Mutating a nanobody against CcmA

The target is the bacterial cell shape determination protein CcmA, possibly just one domain of it: MKSESDLKIEKLLKKGVKIPNPESIEIGPEVDTNRISGDGVVIYSGCKIFGRSMLILQGSILGYEGPVTIESCQIGPHVELKGGFFRNAVFLKKSSMGSGANVREGTILEEESSGRPPRL

The starting nanobody is: QVQLQESGGGLVQAGGSLRLSCAASRSIFSNYIINWYRQPPGMQRELVATITKDGDTLYADSVKGRFTISRDRARNTVYLQMNSLKPEDTGVYYCNANEIVGFRLTDNEYWGQGTQVTVSS

This is the structural model for those sequences.
């Protein structure tokens, strides 16, 4: 029997989301796949996506440089989250965050011991 | 503090059109993501359309090309224009607003009471 995450991953693939390593990602049970665009979205290895408020608009790319864990974010069109942790935040069109970013409640957190300064 | 009130539902034959309205008690366009959900009989609530504060939209695949979400700033109202309706579109339609403060998507959300849409064959 396929997990709920596996069923959601299948729906995303069918609608056109690019997922190079589908076995490596996790989609939480609260995530509505209708809120993820199938147009130009790419989700790379090891990404974990959670929260009922999660929204990913067209052309956005998650996890190119390292895994992204993300929860309840509005991801605008053509946003690139190269790696890191993101929760309860809004990312405007064409913004980019480098790998190792840590953004919570829409606020760039102070640098963790080895983290990179985030860019919004 | 924000009250949402849906209207415009009703009975319509397949192939017909309806326009749903979601009126807000105060301005919602700079601080909210606005969504339309529907709950078909015996099923869970599902997203139909969303419009961000910046005007970007996303539609469920099942309604893409047939439904249009829009807004009227002067009336503090979001609309869902529903064309080429099918019996599968039958359900209770809910307006929903998610609050944004600065760049934070908060836990505050508001729901309308719902409006019934029935599409007969």
């Amino acid at each position: 029997m396929k997990s709920e995450s596996d069923l959601k991953i299948e729906k995303l693939l069918k609608k056109g989301v690019k997922i190079p390593n589908p076995e490596s990602i996790e989609i939480g049970p609260e995530v509505d796949t209708n809120r993820i665009s199938g147009d130009g979205v790419v989700i790379y290895s090891g990404c974990k996506i959670f929260g009922r408020s999660m929204l990913i608009l067209q052309g956005s790319i998650l996890g190119y440089e390292g895994p992204v864990t993300i929860e309840s974010c509005q991801i605008g069109p053509h946003v690139e989250l190269k790696g890191g942790f993101f929760r309860n935040a809004v990312f405007l069109k064409k913004s980019s965050m480098g790998s190792g970013a840590n953004v919570r409640e829409g606020t760039i957190l102070e640098e963790e011991s080895s983290g990179r300064p985030p860019r919004l | 503090q924000v009250q949402l009130q849906e209207s415009g539902g009703g009975l319509v034959q397949a192939g017909g059109s309806l326009r749903l309205s979601c009126a807000a008690s105060r301005s919602i366009f700079s601080n909210y993501i606005i969504n339309w959900y529907r709950q078909p009989p015996g099923m869970q609530r599902e997203l139909v359309a969303t419009i961000t504060k910046d005007g970007d939209t996303l539609y469920a695949d099942s309604v893409k090309g047939r439904f249009t979400i829009s807004r009227d700033r002067a009336r503090n109202t979001v609309y869902l224009q529903m064309n080429s309706l099918k019996p599968e579109d039958t359900g209770v339609y809910y307006c929903n607003a998610n609050e944004i403060v600065g760049f934070r998507l908060t836990d505050n959300e508001y729901w309308g009471q719902g409006t019934q849409v029935t599409v007969s064959s």

The site is mostly loops. It includes the target's hydrophobic Leu55, Leu57, Val90 and Leu92, its polar Gln74 and Asn88, and its charged Arg35, Arg52 and Glu105. Numbering runs sequentially along each chain, and every mutation is in the nanobody. All structures and binding changes here are computed predictions, with nothing measured.

Trial 1. Valine goes in place of Asp56 and asparagine in place of Leu58, both in CDR2. The aspartate rests on the target's Leu57 and Pro77, the leucine on its Arg35, Ser37 and Leu57. The pair is predicted to be strongly deleterious. No reliable binding arrangement emerges, and the blame cannot be divided.

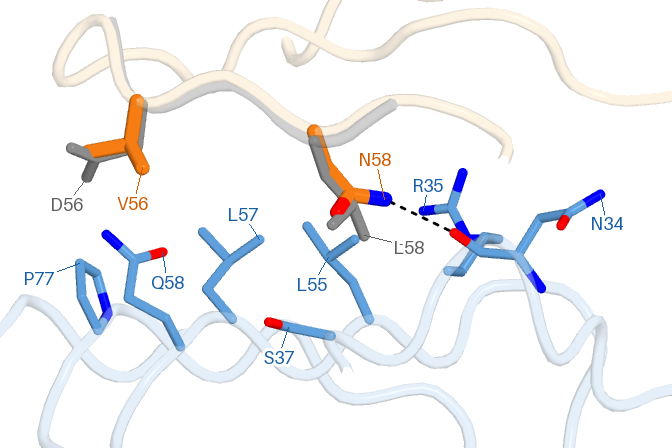
Asn58 and Val56 near the target's Arg35, Leu57 and Pro77, with old side chains gray, new ones orange and target residues blue. Here and below, any dashes link polar atoms that lie close in one sampled model; the discussion ignores those that don't recur across predictions.

Trial 2. Lysine in place of Leu58 comes with tyrosine in place of Leu105. The latter leucine, in CDR3, touches the target's Cys73 and Asn88 and shares a backbone hydrogen bond with that asparagine. The prediction is strongly deleterious, with no dependable structure for the complex. Lysine may be unwelcome beside the target's positive Arg35.

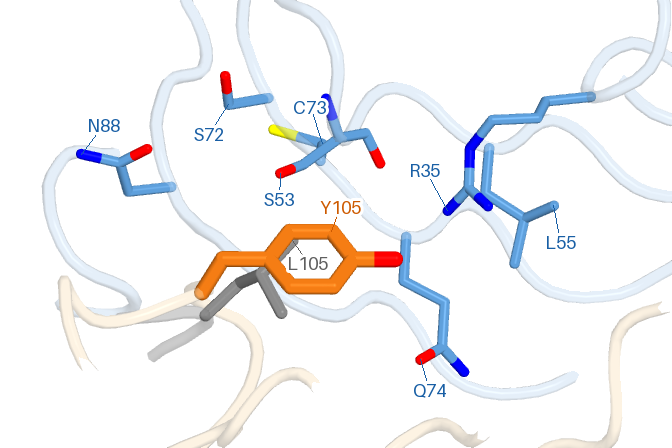
Tyrosine in place of Leu105, overlaid on the earlier pose near the target's Cys73, Gln74 and Asn88.

Trial 3. Phenylalanine alone goes in place of Leu58, over the target's Arg35, Ser37 and Leu57. This is predicted to be highly deleterious. The ring keeps those partners and adds Asn34, but the nanobody loses contacts elsewhere, including its Asn35 hydrogen bond to the target's Arg35. Extra bulk may push the surrounding surfaces apart.

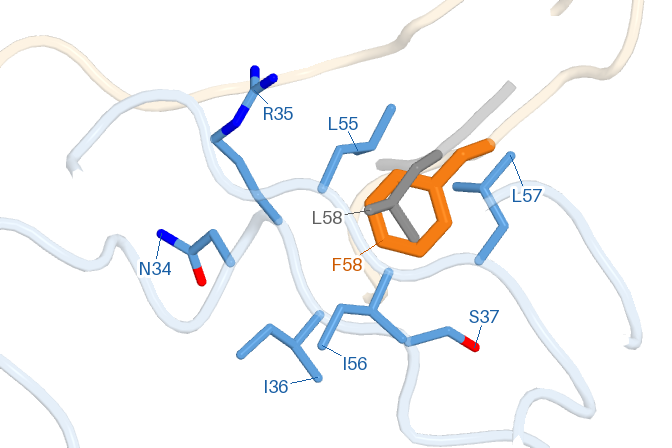
Phenylalanine in place of Leu58, with the target's Asn34, Arg35, Ser37 and Leu57.

Trial 4. Glutamate goes in place of Asp54, a CDR2 residue that only grazes the target's Leu92. The mutation is predicted to be beneficial and enters the running best. Glu54 lies against Leu92 and hydrogen-bonds to the target's Gln74, while the nanobody's Ile33 and Asn98 gain contacts. One more methylene probably gives the same charge the reach it needs.

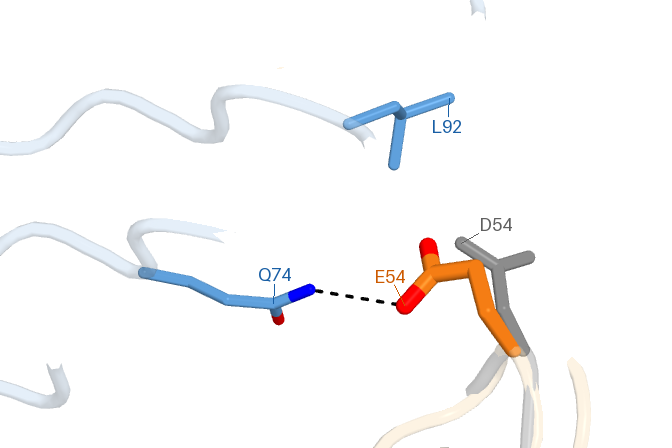
Glutamate in place of Asp54, with the target's Gln74 and Leu92.

Trial 5. Valine in place of Leu58, beside the target's Leu57, is paired with phenylalanine in place of Leu105, which now touches the target's Cys73 and Gln74 and bonds to Asn88. Together they are predicted to be strongly deleterious. The complex cannot be modelled with confidence, although both side chains remain hydrophobic, which suggests that shape matters.

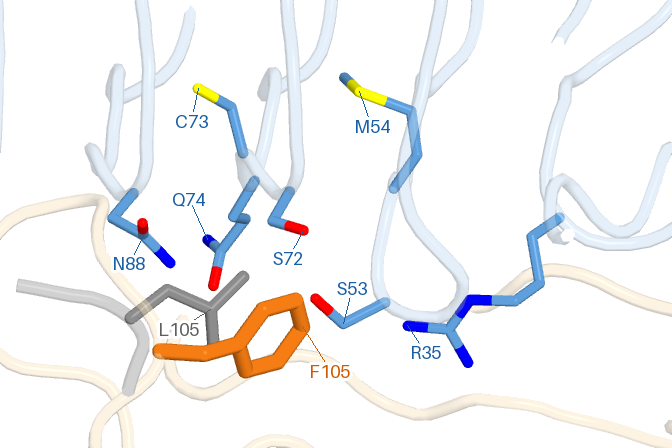
Phenylalanine in place of Leu105, overlaid on the earlier pose near the target's Cys73, Gln74 and Asn88.

Trial 6. Glycine in place of Leu105 removes the side chain lying on the target's Cys73 and Gln74. A large deleterious effect is predicted. Gly105 holds no lasting contact, even through its backbone, and the nanobody's Ile33 and Asn35 lose interactions too. The leucine probably anchors the loop, and flexible glycine may loosen it further.

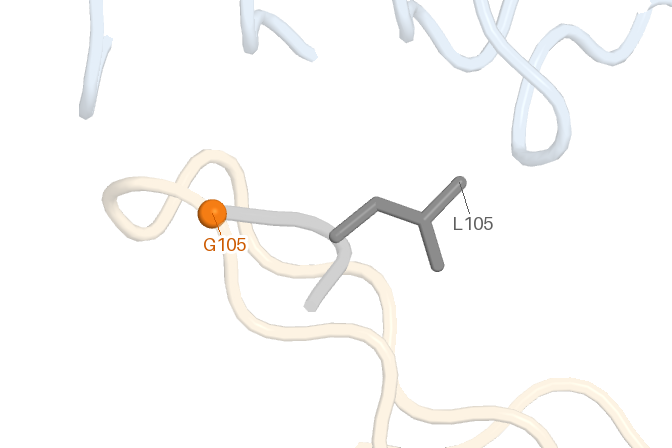
Glycine in place of Leu105, with the old binder overlaid on the new pose.

Trial 7. CDR3 takes tyrosine in place of Phe103 and serine in place of Arg104. The phenylalanine touches the target's Gly106 and Ile108, the arginine its Glu105. The combination is predicted to be deleterious. Tyr103 retains only Ile108, while Ser104 touches Glu105 and bonds to the Gly106 backbone. Losing a positive charge beside the glutamate could matter, as could the ring's added hydroxyl.

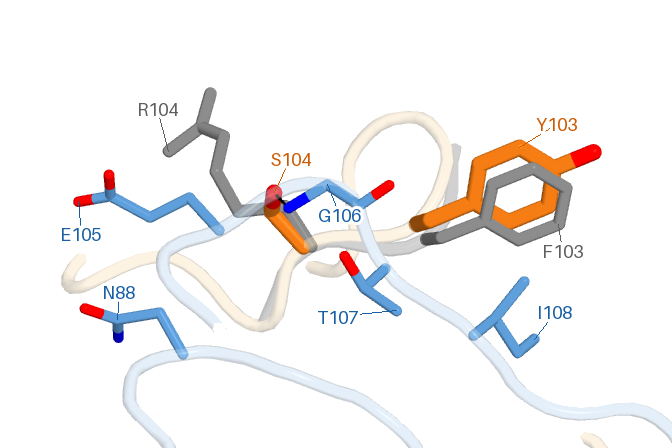
Tyr103 and Ser104 in place of phenylalanine and arginine, near the target's Glu105, Gly106 and Ile108.

Trial 8. Phenylalanine goes in place of Leu105 by itself, at the contact with the target's Cys73, Gln74 and Asn88. It is predicted to be strongly deleterious. The ring reaches Ser53 and Ser72 as well, but the backbone-to-backbone bond with Asn88 disappears, and the nanobody's Ile33 and Asn98 lose contacts. A larger side chain may hold the two backbones out of alignment.

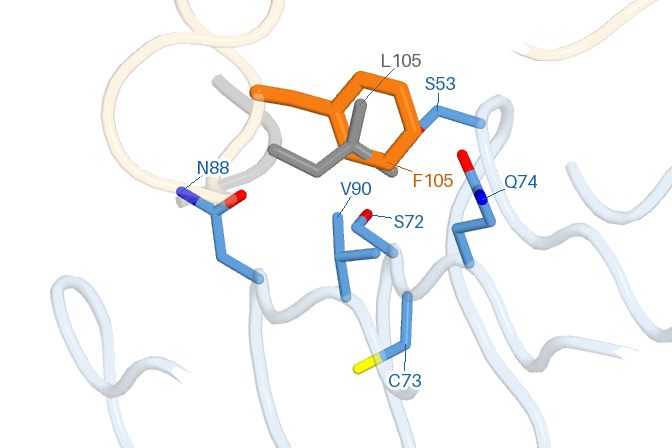
Phenylalanine in place of Leu105, among the target's Ser53, Ser72, Cys73, Gln74 and Asn88.

Trial 9. Glycine goes in place of Thr57, a CDR2 residue that just brushes the target's Leu57. The predicted effect is deleterious. Gly57 has no stable partner, and hydrogen bonds from the nanobody's Asn98 and Leu105 vanish. With so little direct contact to lose, a floppier backbone is the likelier cause.

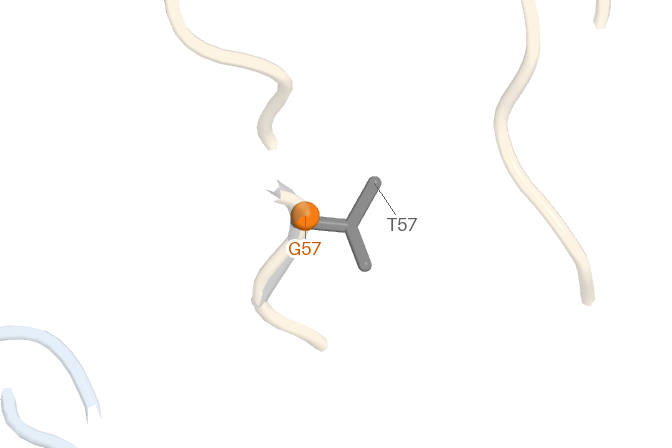
Glycine in place of Thr57, with no target residue close enough to draw.

Trial 10. Glutamine in place of Arg104, which lies on the target's Glu105, accompanies tyrosine in place of Leu105, the partner of the target's Asn88. These mutations are predicted to be highly deleterious and yield no trustworthy complex. The ring is a plausible culprit, given trial 8, though the lost charge may contribute.

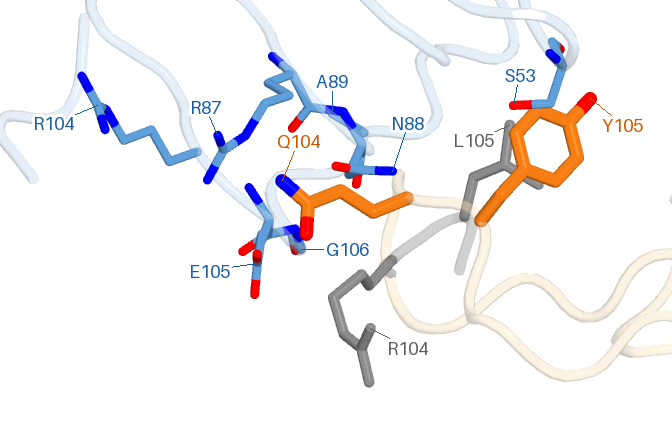
Tyr105 and Gln104 in place of leucine and arginine, overlaid on the earlier pose near the target's Asn88 and Glu105.

Trial 11. Aspartate goes in place of Leu58, against the target's Arg35, Ser37 and Leu57. The prediction is strongly deleterious. Asp58 hydrogen-bonds to Ser37 and still touches Leu57, but forms no salt bridge with Arg35. Although CDR3 gains bonds to the target's Ser53, the nanobody's Asn35, Asp56 and Ile100 lose contacts. New polar bonds apparently cannot replace leucine's close nonpolar fit.

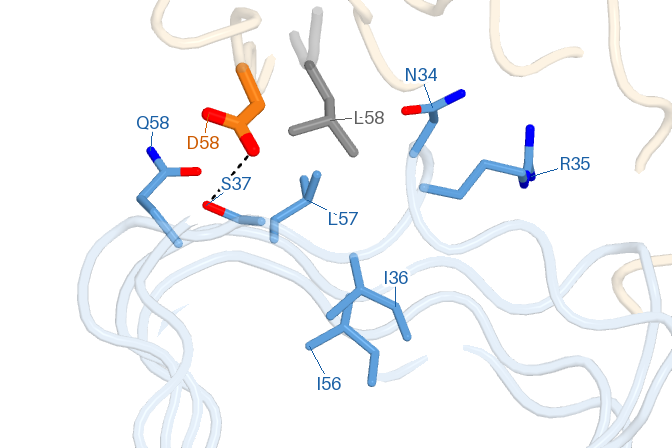
Aspartate in place of Leu58, with the target's Arg35, Ser37 and Leu57.

Trial 12. CDR3 receives leucine in place of both Asn98, which hydrogen-bonds to the target's Arg35, and Phe103, which touches its Gly106 and Ile108. The pair is predicted to be beneficial, and both join the running best. Leu98 settles against the target's Ser53. Leu103 meets Val90, Leu92 and Ile108 and bonds backbone to backbone with Val90. The smaller side chain may suit this hydrophobic patch, but neither mutation is tested alone.

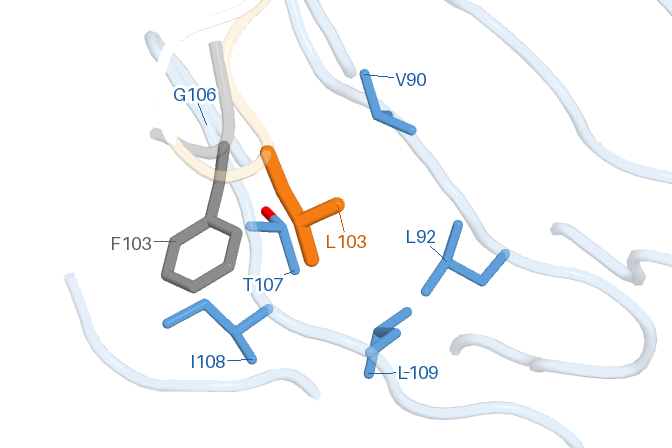
Leucine in place of Phe103, with the target's Val90, Leu92 and Ile108.

Trial 13. Valine goes in place of Thr57, which skims the target's Leu57, and isoleucine in place of Thr106, which has no persistent contact. The result is predicted to be neutral, so neither is kept. Contacts at both positions are unchanged. Unlike glycine, valine preserves threonine's branched shape, which may be what position 57 needs.

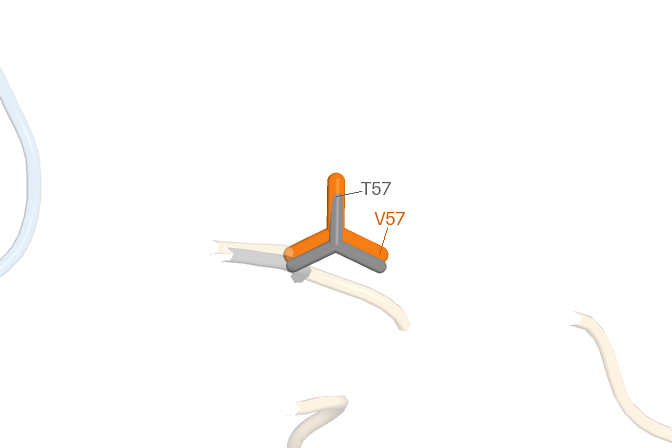
Valine in place of Thr57, with no target residue close enough to draw.

Trial 14. CDR1 takes phenylalanine in place of Tyr32, which stays clear of the target, and tyrosine in place of Ile33, which touches the target's Gln74. This is predicted to be beneficial, and both mutations enter the running best. Phe32 still has no partner, while Tyr33 spans the target's Leu55 and Gln74. That broader cover may outweigh several lost contacts, including Glu54's bond to Gln74, though an indirect effect of Phe32 is possible.

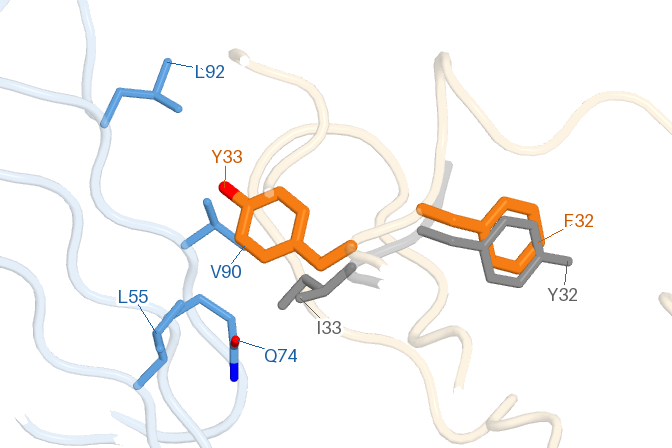
Tyr33 and Phe32 in place of isoleucine and tyrosine, near the target's Leu55 and Gln74.

Trial 15. Glycine goes in place of Leu105 in this newer design, where the leucine touches the target's Ser72 and Asn88 and bonds to the latter's backbone. The mutation is predicted to be strongly deleterious. Gly105 only grazes the target's Arg87 and Asn88, and the nanobody shifts, its Tyr33 leaving the target's Gln74 for Arg35 and Ser53. The leucine again looks like an anchor.

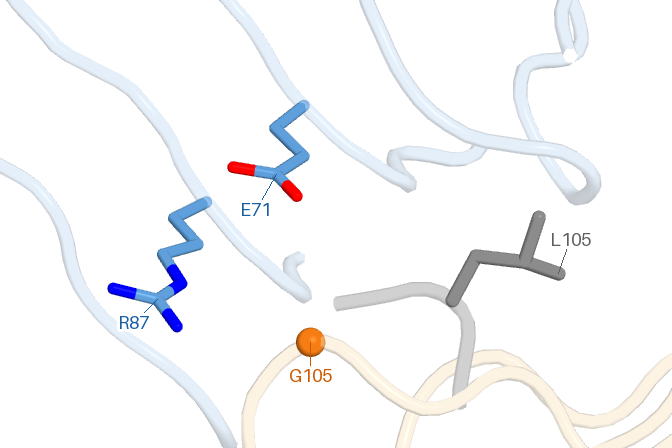
Glycine in place of Leu105, with the old binder overlaid on the new pose near the target's Glu71 and Arg87.

Trial 16. Lysine goes in place of Tyr33, which covers the target's Leu55 and Gln74, and asparagine in place of Leu103, which covers its Val90 and Leu92. A large deleterious effect is predicted, and no credible complex forms. Both mutations put strongly polar groups against hydrophobic surface, so either could be responsible.

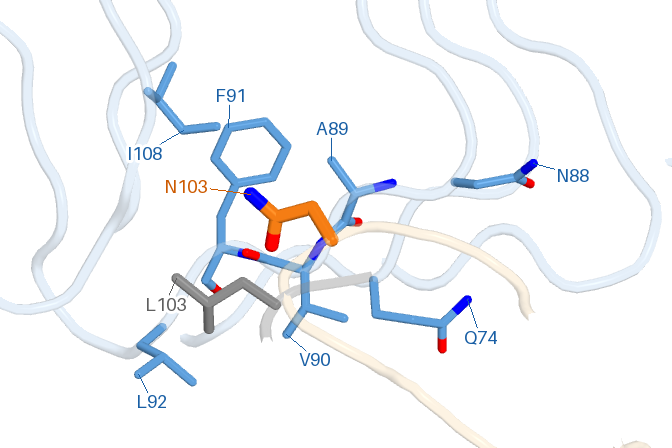
Asparagine in place of Leu103, overlaid on the earlier pose near the target's Val90 and Leu92.

The overall best is the design from trial 14, carrying Phe32, Tyr33, Glu54, Leu98 and Leu103. Its interface is modelled with confidence, and it is predicted to bind far better than the start: QVQLQESGGGLVQAGGSLRLSCAASRSIFSNFYINWYRQPPGMQRELVATITKEGDTLYADSVKGRFTISRDRARNTVYLQMNSLKPEDTGVYYCNALEIVGLRLTDNEYWGQGTQVTVSS

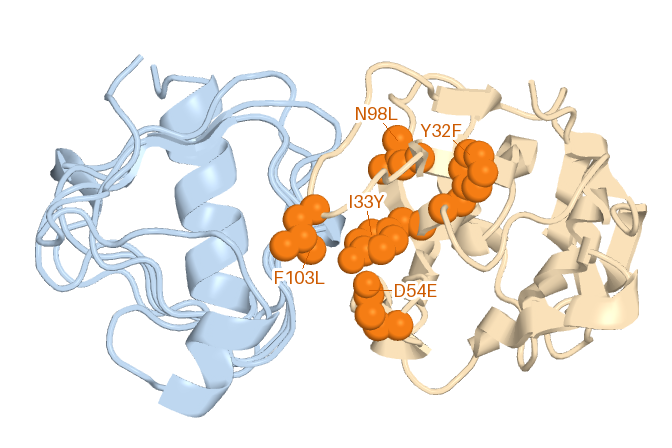
The final complex, with the target pale blue, the nanobody pale orange and side chains that differ from the start as orange spheres.

The predictions favor well-fitted leucines at the nanobody's positions 58, over the target's Arg35, Ser37 and Leu57, and 105, beside its Ser72 and Asn88. Every variant replacing either fares far worse. They also favor glutamate at 54 beside the target's Leu92 and, on evidence from paired mutations, tyrosine at 33 across Leu55 and Gln74, leucine at 98 on Ser53, and leucine at 103 on Val90 and Leu92.

Polar contacts complete the modelled interface. CDR3 bonds to the backbone of the target's Asn88 and Val90, the nanobody's Asn35 and Tyr37 bond to the target's Arg35, and its Glu109 forms a salt bridge with the target's Arg52. The predictions argue against aromatic rings at 58 and 105, aspartate at 58, glycine at 57 or 105, and making 33 and 103 strongly polar together.